Side-chain swaps in a minibinder against a Fusarium DUF2293 protein

The target is a DUF2293 domain-containing protein from Fusarium, possibly just one domain of it.

Target sequence: MGKTPRLRKAVCVPSKDSIPAGYGRLEQGNAYLTLNCRRQATEQKKPYYQWQENGRQVMAFPNDILKPVKKAESSSRARRRRAVQQSDRKLRDEFLAAMQERYPGMPRRERLALAKIQMEKGQNRIARSRTMPMEQRVVVAVKAHAWHVQKNGGDKTQKNLRAWRGAEKDG

Starting minibinder: LHMSEENLDSLVREVIDVFFKTYDKDPKKAKKEIRKIVKKYMKKALKEAGDEGDPDEDEVEELVNNLIDLLIQFQKHPPISQ

The predicted pose of the binder on its target:
């Protein structure tokens, strides 16, 4: 089960003049927006389009896909910004909860120590990221911890990460 | 930002290697190399999404600073598993 579902290909068109009514444009540069719009178009079996403007990719998706995906991305960014302004206690609890969900096998002592490091006074803490969703902040922090342990004579990184994620499925 | 776990693992591994080799000797050089690595993986994530664009420079810089800060903090705190 580790494979990404096959996504529909964009219909390549020469310009915006070929775009059906009810479609909105999406500029290049945001992987979340592009991927999730493509996923939704694929799931709903709707065509979507791409063309070039001044050497830059532009895509078009149905507005009933584009608007909710943009709103979800914007709401997620606003929520992350408000979380940075919340008390450290609330942010710590959110970070710990996400860590426990994604890495249930991680020892409690290590989870708490990592969260403590991220709650110390300072700029640029990964847990306070304005651009990264909480799940990915947790993944980056835990992977960096595991690699740092290995560089200082600790256990094998991949074995630890696998064990921390919980029981492996199947074969 | 939307990266696969495999790409996040590769990103972190490459950043850590540069940090441990270079940061103490030449922090400016290390940051420049780490920025290249971050751009590489963010660009890869865009390409995997079917997006031909370049990563947003502010997002690149934030992630670079987040990673460097994370590693500096780990140097100040002994590894927990030791």
């Amino acid at each position: 089960m580790g494979k990404t579902p096959r996504l529909r290909k964009a219909v390549c068109v020469p310009s915006k003049d070929s775009i059906p009514a009810g479609y909105g444009r999406l500029e290049q540069g945001n992987a979340y927006l592009t991927l999730n719009c493509r996923r939704q178009a694929t799931e709903q079996k709707k065509p979507y389009y791409q063309w070039q403007e001044n050497g830059r990719q532009v895509m078009a998706f149905p507005n009933d896909i584009l608007k909710p995906v943009k709103k979800a991305e914007s709401s997620s960014r606003a929520r992350r910004r408000r979380a940075v302004q919340q008390s450290d206690r609330k942010l710590r609890d959110e970070f710990l909860a996400a860590m426990q969900e994604r890495y249930p096998g991680m020892p409690r002592r290590e989870r708490l120590a990592l969260a403590k490091i991220q709650m110390e006074k300072g700029q640029n803490r990964i847990a306070r990221s304005r651009t990264m969703p909480m799940e990915q902040r947790v993944v980056v922090a835990v992977k960096a911890h595991a690699w740092h342990v290995q560089k200082n004579g600790g256990d094998k990184t991949q074995k630890n990460l696998r064990a921390w994620r919980g029981a492996e499925k199947d074969g | 930002l939307h990266m696969s776990e495999e790409n996040l693992d590769s990103l972190v591994r490459e950043v850590i290697d540069v940090f441990f080799k270079t940061y103490d000797k030449d922090p400016k050089k290390a940051k420049k190399e780490i920025r290249k690595i971050v751009k590489k993986y963010m660009k890869k994530a865009l390409k995997e999404a079917g997006d031909e664009g370049d990563p947003d420079e502010d997002e690149v810089e934030e992630l670079v600073n987040n990673l460097i800060d994370l590693l500096i903090q780990f140097q100040k705190h002994p590894p927990i598993s030791q």

No experiment stands behind what follows; the structures and binding outcomes alike are computed predictions.

We begin with E52D, in a binder loop where E52 hydrogen-bonds to the target's Q52 and, through a backbone bond, to Q57. Against the starting design, this variant's predicted affinity is similar. The shorter aspartate keeps no steady contact, which suggests that these polar links contribute little. The swap is not kept.

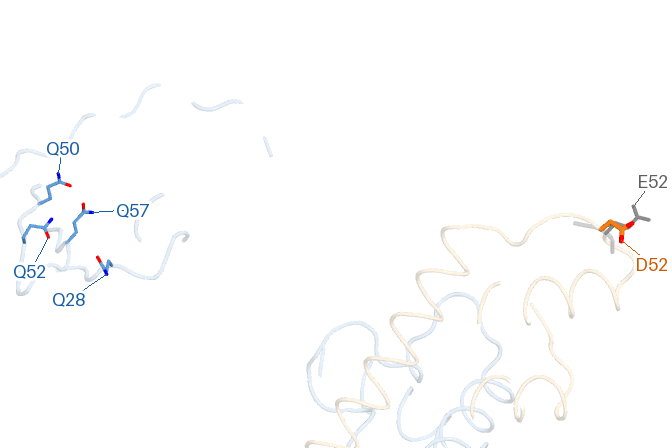
E52D near the target's Q28, Q50, Q52 and Q57, with the old side chain in gray, the new one in orange and target residues in blue. Here and below, any dashes link polar atoms that lie close in one sampled model; a bond that most other predictions lack is treated as absent in the text.

The next swap is L70K, in the binder's third helix, where the leucine rests against the target's V140 and A144. Its predicted effect is a far looser hold on the target. The variant cannot be placed with confidence, so there are no new contacts to read. Lysine probably brings a charge into a nonpolar patch, where it would give up water without finding a partner. The leucine stays.

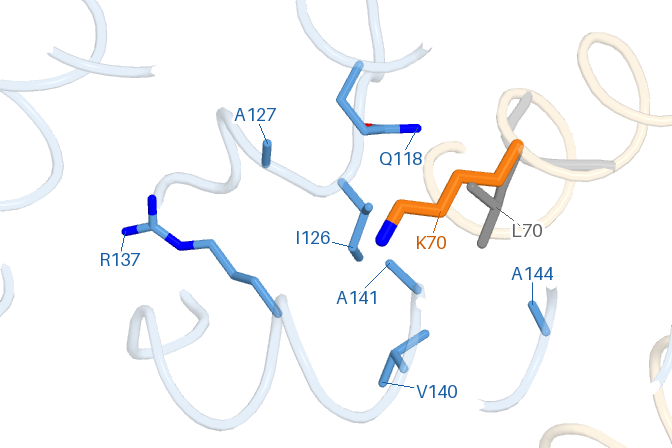
L70K, laid onto the earlier design's pose, among target residues including I126, V140, A141 and A144.

D17N/D51H removes two negative charges. The binder's D17, in the first helix, has no steady contact, while D51, in a loop, hydrogen-bonds to the target's T34 and the backbone of G29 and N30. In the model, the pair seems inconsequential for binding. N17 grazes the target's W147 and H51 loses the loop's contacts. Elsewhere, the binder's H2 gains a hydrogen bond to Q136 and its H77 loses one to E120. The bonds made by D51 look dispensable, and neither swap is carried forward.

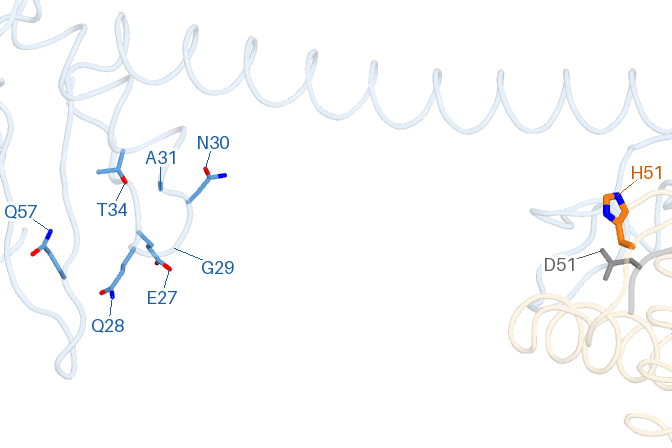
D51H beside the target's Q28, G29, N30, A31 and T34.

V12F enlarges a first-helix residue that lies against the target's K143 and A144. We'd expect this variant to bind on par with the starting design. The ring keeps those neighbors and also reaches the target's V140. There seems to be room for a bigger nonpolar group, but no reward for it, so valine remains.

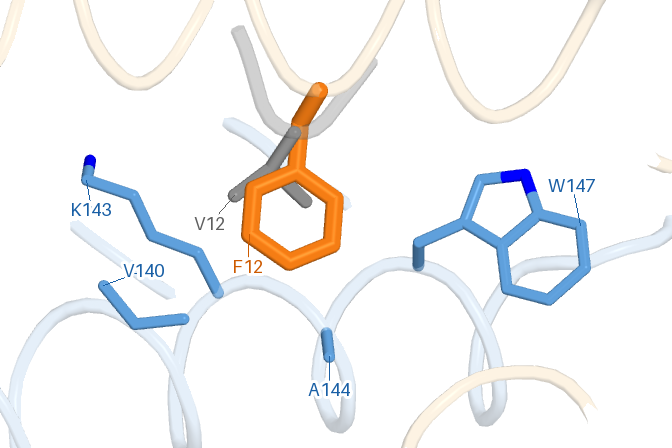
V12F with the target's V140, K143, A144 and W147.

L46Y changes the second helix, where the leucine touches the target's G29, N30 and A31. Predicted affinity comes out about the same. The tyrosine meets the target's R6 instead, as do the binder's D51 and D54, and the binder's D56 forms a salt bridge with R38. Trading partners so freely suggests that this part of the interface is loosely defined. The swap is set aside.

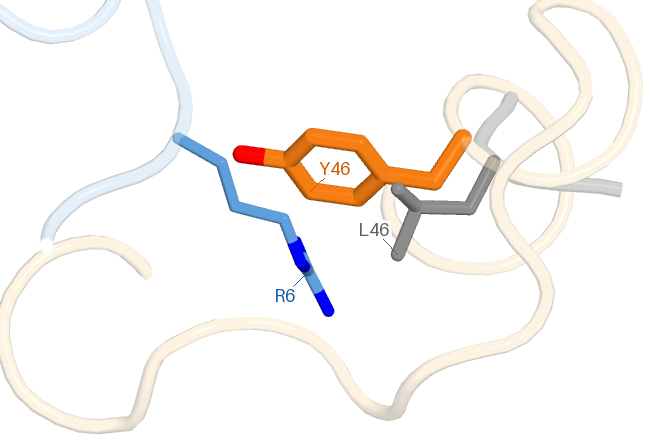
L46Y and the target's R6, with the old binder laid onto the new pose.

L67A trims a third-helix leucine that only brushes the target's V140. The modelled hold becomes much looser, and no reliable pose emerges. So light a contact does not explain the loss. The leucine may instead support the binder's own core, holding its helices in position, and it is retained.

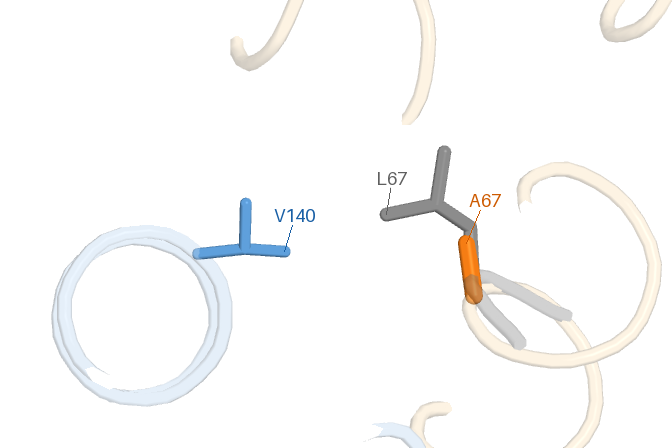
L67A, laid onto the earlier design's pose, next to the target's V140.

L1Q/E52D pairs the earlier loop swap with one at the binder's N-terminus, where L1 lightly touches the target's P133 and Q136. Together they appear to make no real difference to predicted binding. Q1 skims the target's A31 and Q136, while D52 touches Q57 without the old hydrogen bonds. Both positions seem peripheral, and neither swap is kept.

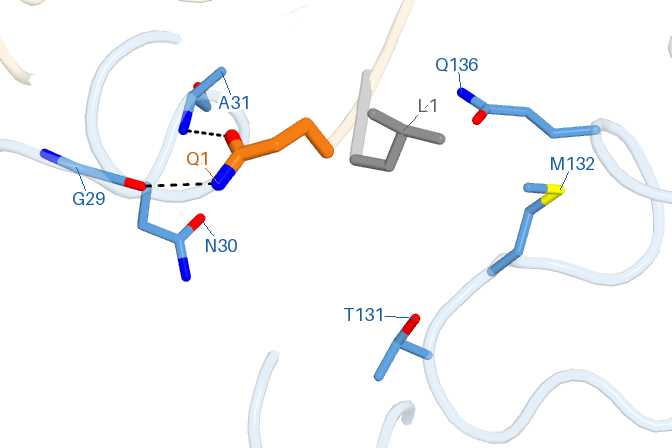
L1Q near the target's A31, T131, M132 and Q136.

In D17N/A49G, the contact-free D17 changes along with the second helix's A49, which nestles against the target's A31, T34 and L35 and makes a backbone hydrogen bond to R38. We'd expect binding to match the starting design's. Neither new residue holds a steady contact, another sign that the target's N-terminal region offers little grip. The starting design remains the best so far.

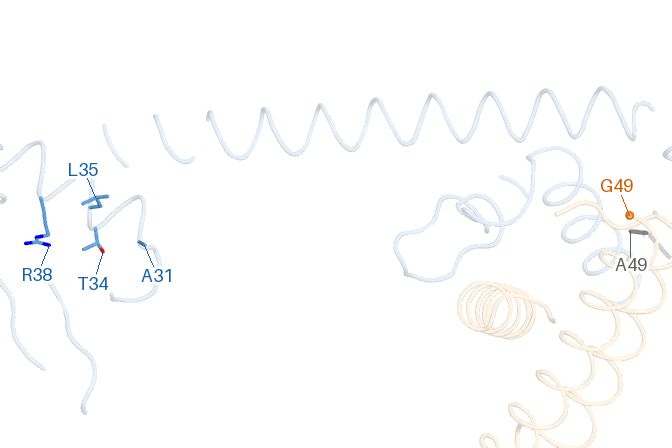
A49G facing the target's A31, T34, L35 and R38.

R13I/E62T alters two helices. R13, in the first, leans on the target's W147. E62, in the third, hydrogen-bonds to the target's T131 and to the backbone of R130 and T131. Predicted affinity is far lower, and the variant has no dependable pose. Threonine may be too short to reach that target loop, and both new residues are beta-branched, which suits helices less well. Either swap could be responsible, and both are dropped.

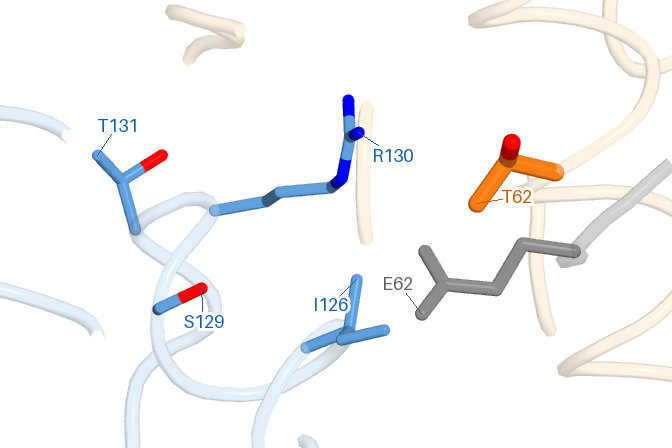
E62T by the target's I126, S129, R130 and T131.

R13M now changes the arginine that leans on the target's W147 by itself. The predicted hold is neither tighter nor looser. Methionine makes glancing contact with the target's W147, G153 and Q158, and the binder's E5 loses its salt bridge to K143 while small contacts form elsewhere. A positive charge thus seems unnecessary at position 13, although this does not show that isoleucine is harmless there. Arginine stays.

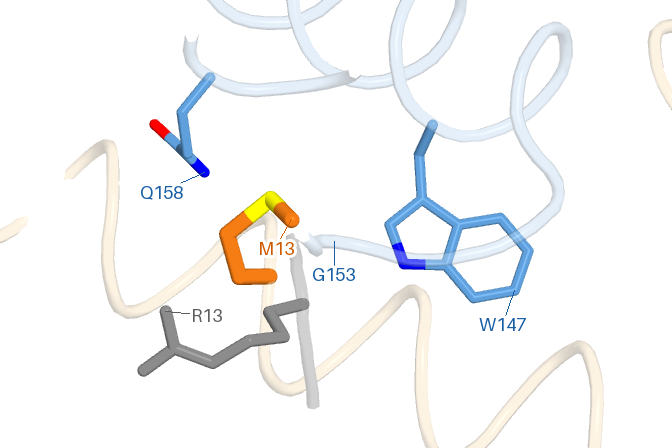
R13M with the target's W147, G153 and Q158.

I80P falls in the binder's C-terminal tail, where the isoleucine lies against the target's E110 and A113. It seems favorable to binding in the prediction, and the variant becomes the best design so far. The proline has no steady target contact in this model, so contacts do not account for the gain. Following the binder's P78 and P79, another proline may stiffen the tail and lower the cost of ordering it.

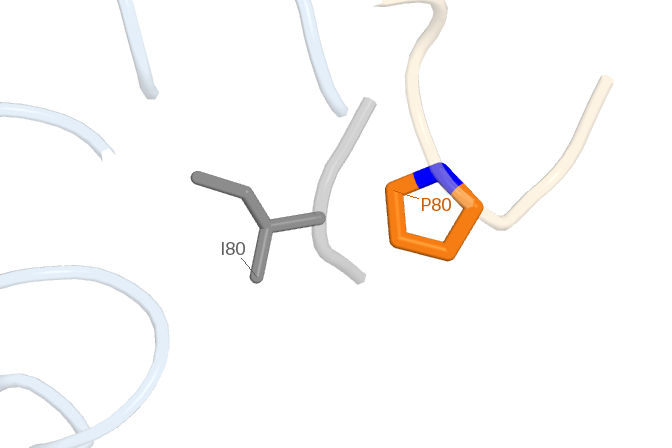
I80P, with the old binder laid onto the new pose and no target residue close enough to draw.

With P80 in place, D69S shortens a third-helix residue that touches the target's N124 and forms a salt bridge with R125. We'd expect weaker binding than for the best design so far. Serine still touches N124 but offers R125 only a neutral hydrogen bond. The arginine probably prefers an opposite charge, so aspartate is retained.

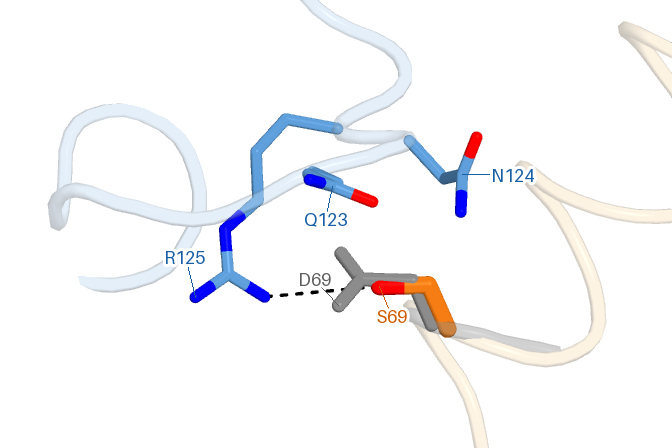
D69S beside the target's Q123, N124 and R125.

E5D/E62R changes two glutamates. The first helix's E5 forms salt bridges with the target's R102, K143 and R165 and a hydrogen bond to Y103, while E62 bonds along the target's S129, R130 and T131. Predicted affinity is lower than for the best design so far. D5 keeps the arginines but loses K143 and Y103, and R62 bonds only to T131. Shorter reach at position 5 and a positive charge near the target's R130 could each hurt. Their effects cannot be separated, and neither is kept.

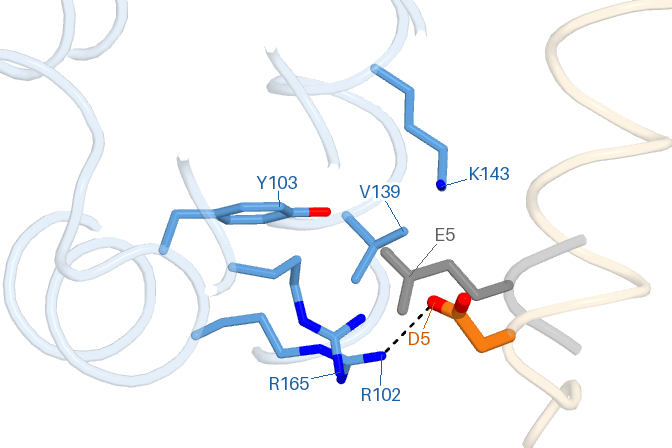
E5D among the target's R102, Y103, V139, K143 and R165.

N65H replaces a third-helix asparagine that sits against the target's N124. The computed hold on the target loosens. Histidine still touches N124, while small contacts come and go elsewhere, so the cause is unclear. The bulkier ring may fit this loop less comfortably. Asparagine remains.

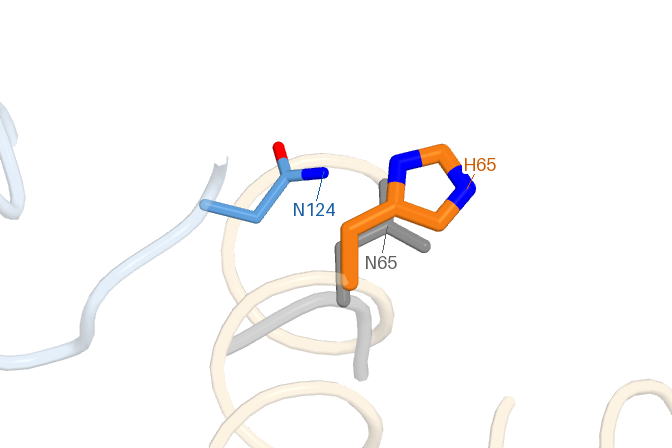
N65H next to the target's N124.

S10G/L71G puts glycine into the first and third helices, at positions with no steady target contact. Added to the best design so far, the pair appears favorable to predicted binding, and both swaps are carried forward. The glycines make no steady contacts either, but their neighbors shift. The binder's V12 gains the target's V140, I16 moves from W147 to A144, and L70 moves from A144 to I126. Glycine usually destabilizes helices, but here the lost bulk may let them settle differently on the target. Neither swap can be credited alone.

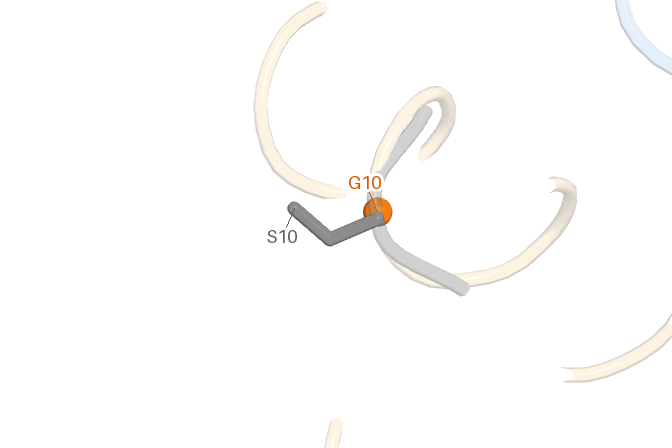
S10G, with no target residue close enough to draw.

I16M changes a first-helix residue that now touches only the target's A144. We'd expect stronger binding than for the best design so far, and this variant takes its place. Methionine spans both A144 and W147. The binder's F20 also meets W147, its R13 moves from that ring to G153, and its L70 gains A141. A longer, flexible nonpolar chain probably follows this surface better than branched isoleucine does.

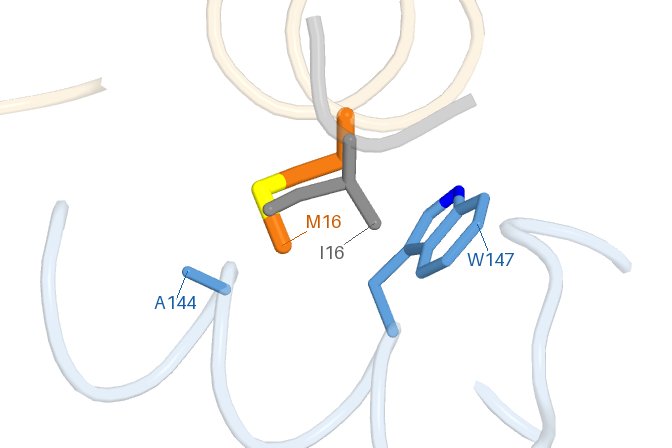
I16M with the target's A144 and W147.

Q73T shortens a third-helix glutamine that lies across the target's I117 and R125. Predicted affinity is lower than for the best design so far. Threonine keeps I117 but no longer reaches R125, and the binder's neighboring F74 loses its own contact with I117. Side-chain length seems to matter here, so glutamine stays.

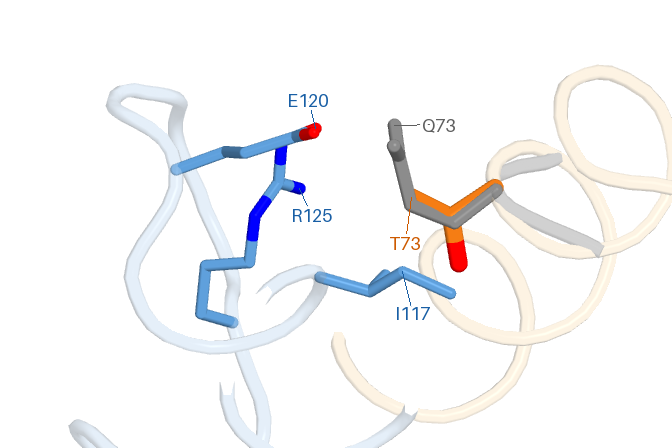
Q73T near the target's I117, E120 and R125.

The best design overall carries S10G/I16M/L71G/I80P. It has a confidently modelled interface and is predicted to bind far better than the starting design.

Final sequence: LHMSEENLDGLVREVMDVFFKTYDKDPKKAKKEIRKIVKKYMKKALKEAGDEGDPDEDEVEELVNNLIDLGIQFQKHPPPSQ

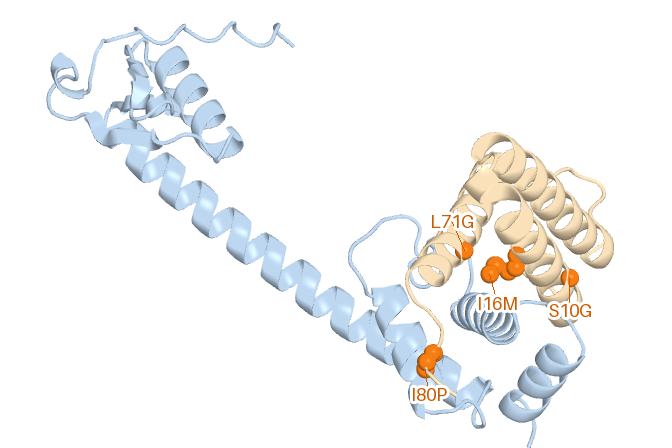
The final complex, with the target in pale blue, the binder in pale orange and the side chains that differ from the start as orange spheres.

For this target, the predictions favor a nonpolar center supplied by the binder's first and third helices. Binder positions 12, 16 and 70 cover the surface around the target's I126, V140, A141, A144 and W147. Valine or phenylalanine serves at 12, methionine is preferred at 16, and leucine suits 70. The binder's F74 extends this patch toward the target's L114, I117 and H148, though it was never varied.

Around that center, the predictions favor acidic side chains with enough reach: E5 for the target's R102, K143 and R165, D69 for R125, and E62 for the loop at R130 and T131. The evidence is direct for D69, but comes only from paired swaps for E5 and E62. Asparagine at 65 and glutamine at 73 also suit the target's N124 and R125. Proline at 80 and the glycine pair at 10 and 71 help, perhaps by shaping the binder itself.

The predictions argue against lysine at 70, a trimmed leucine at 67, a bulkier histidine at 65, and shorter side chains at 69 or 73. They show little return from working on binder positions 46 to 52, whose contacts with the target's N-terminal region are absent from the final model.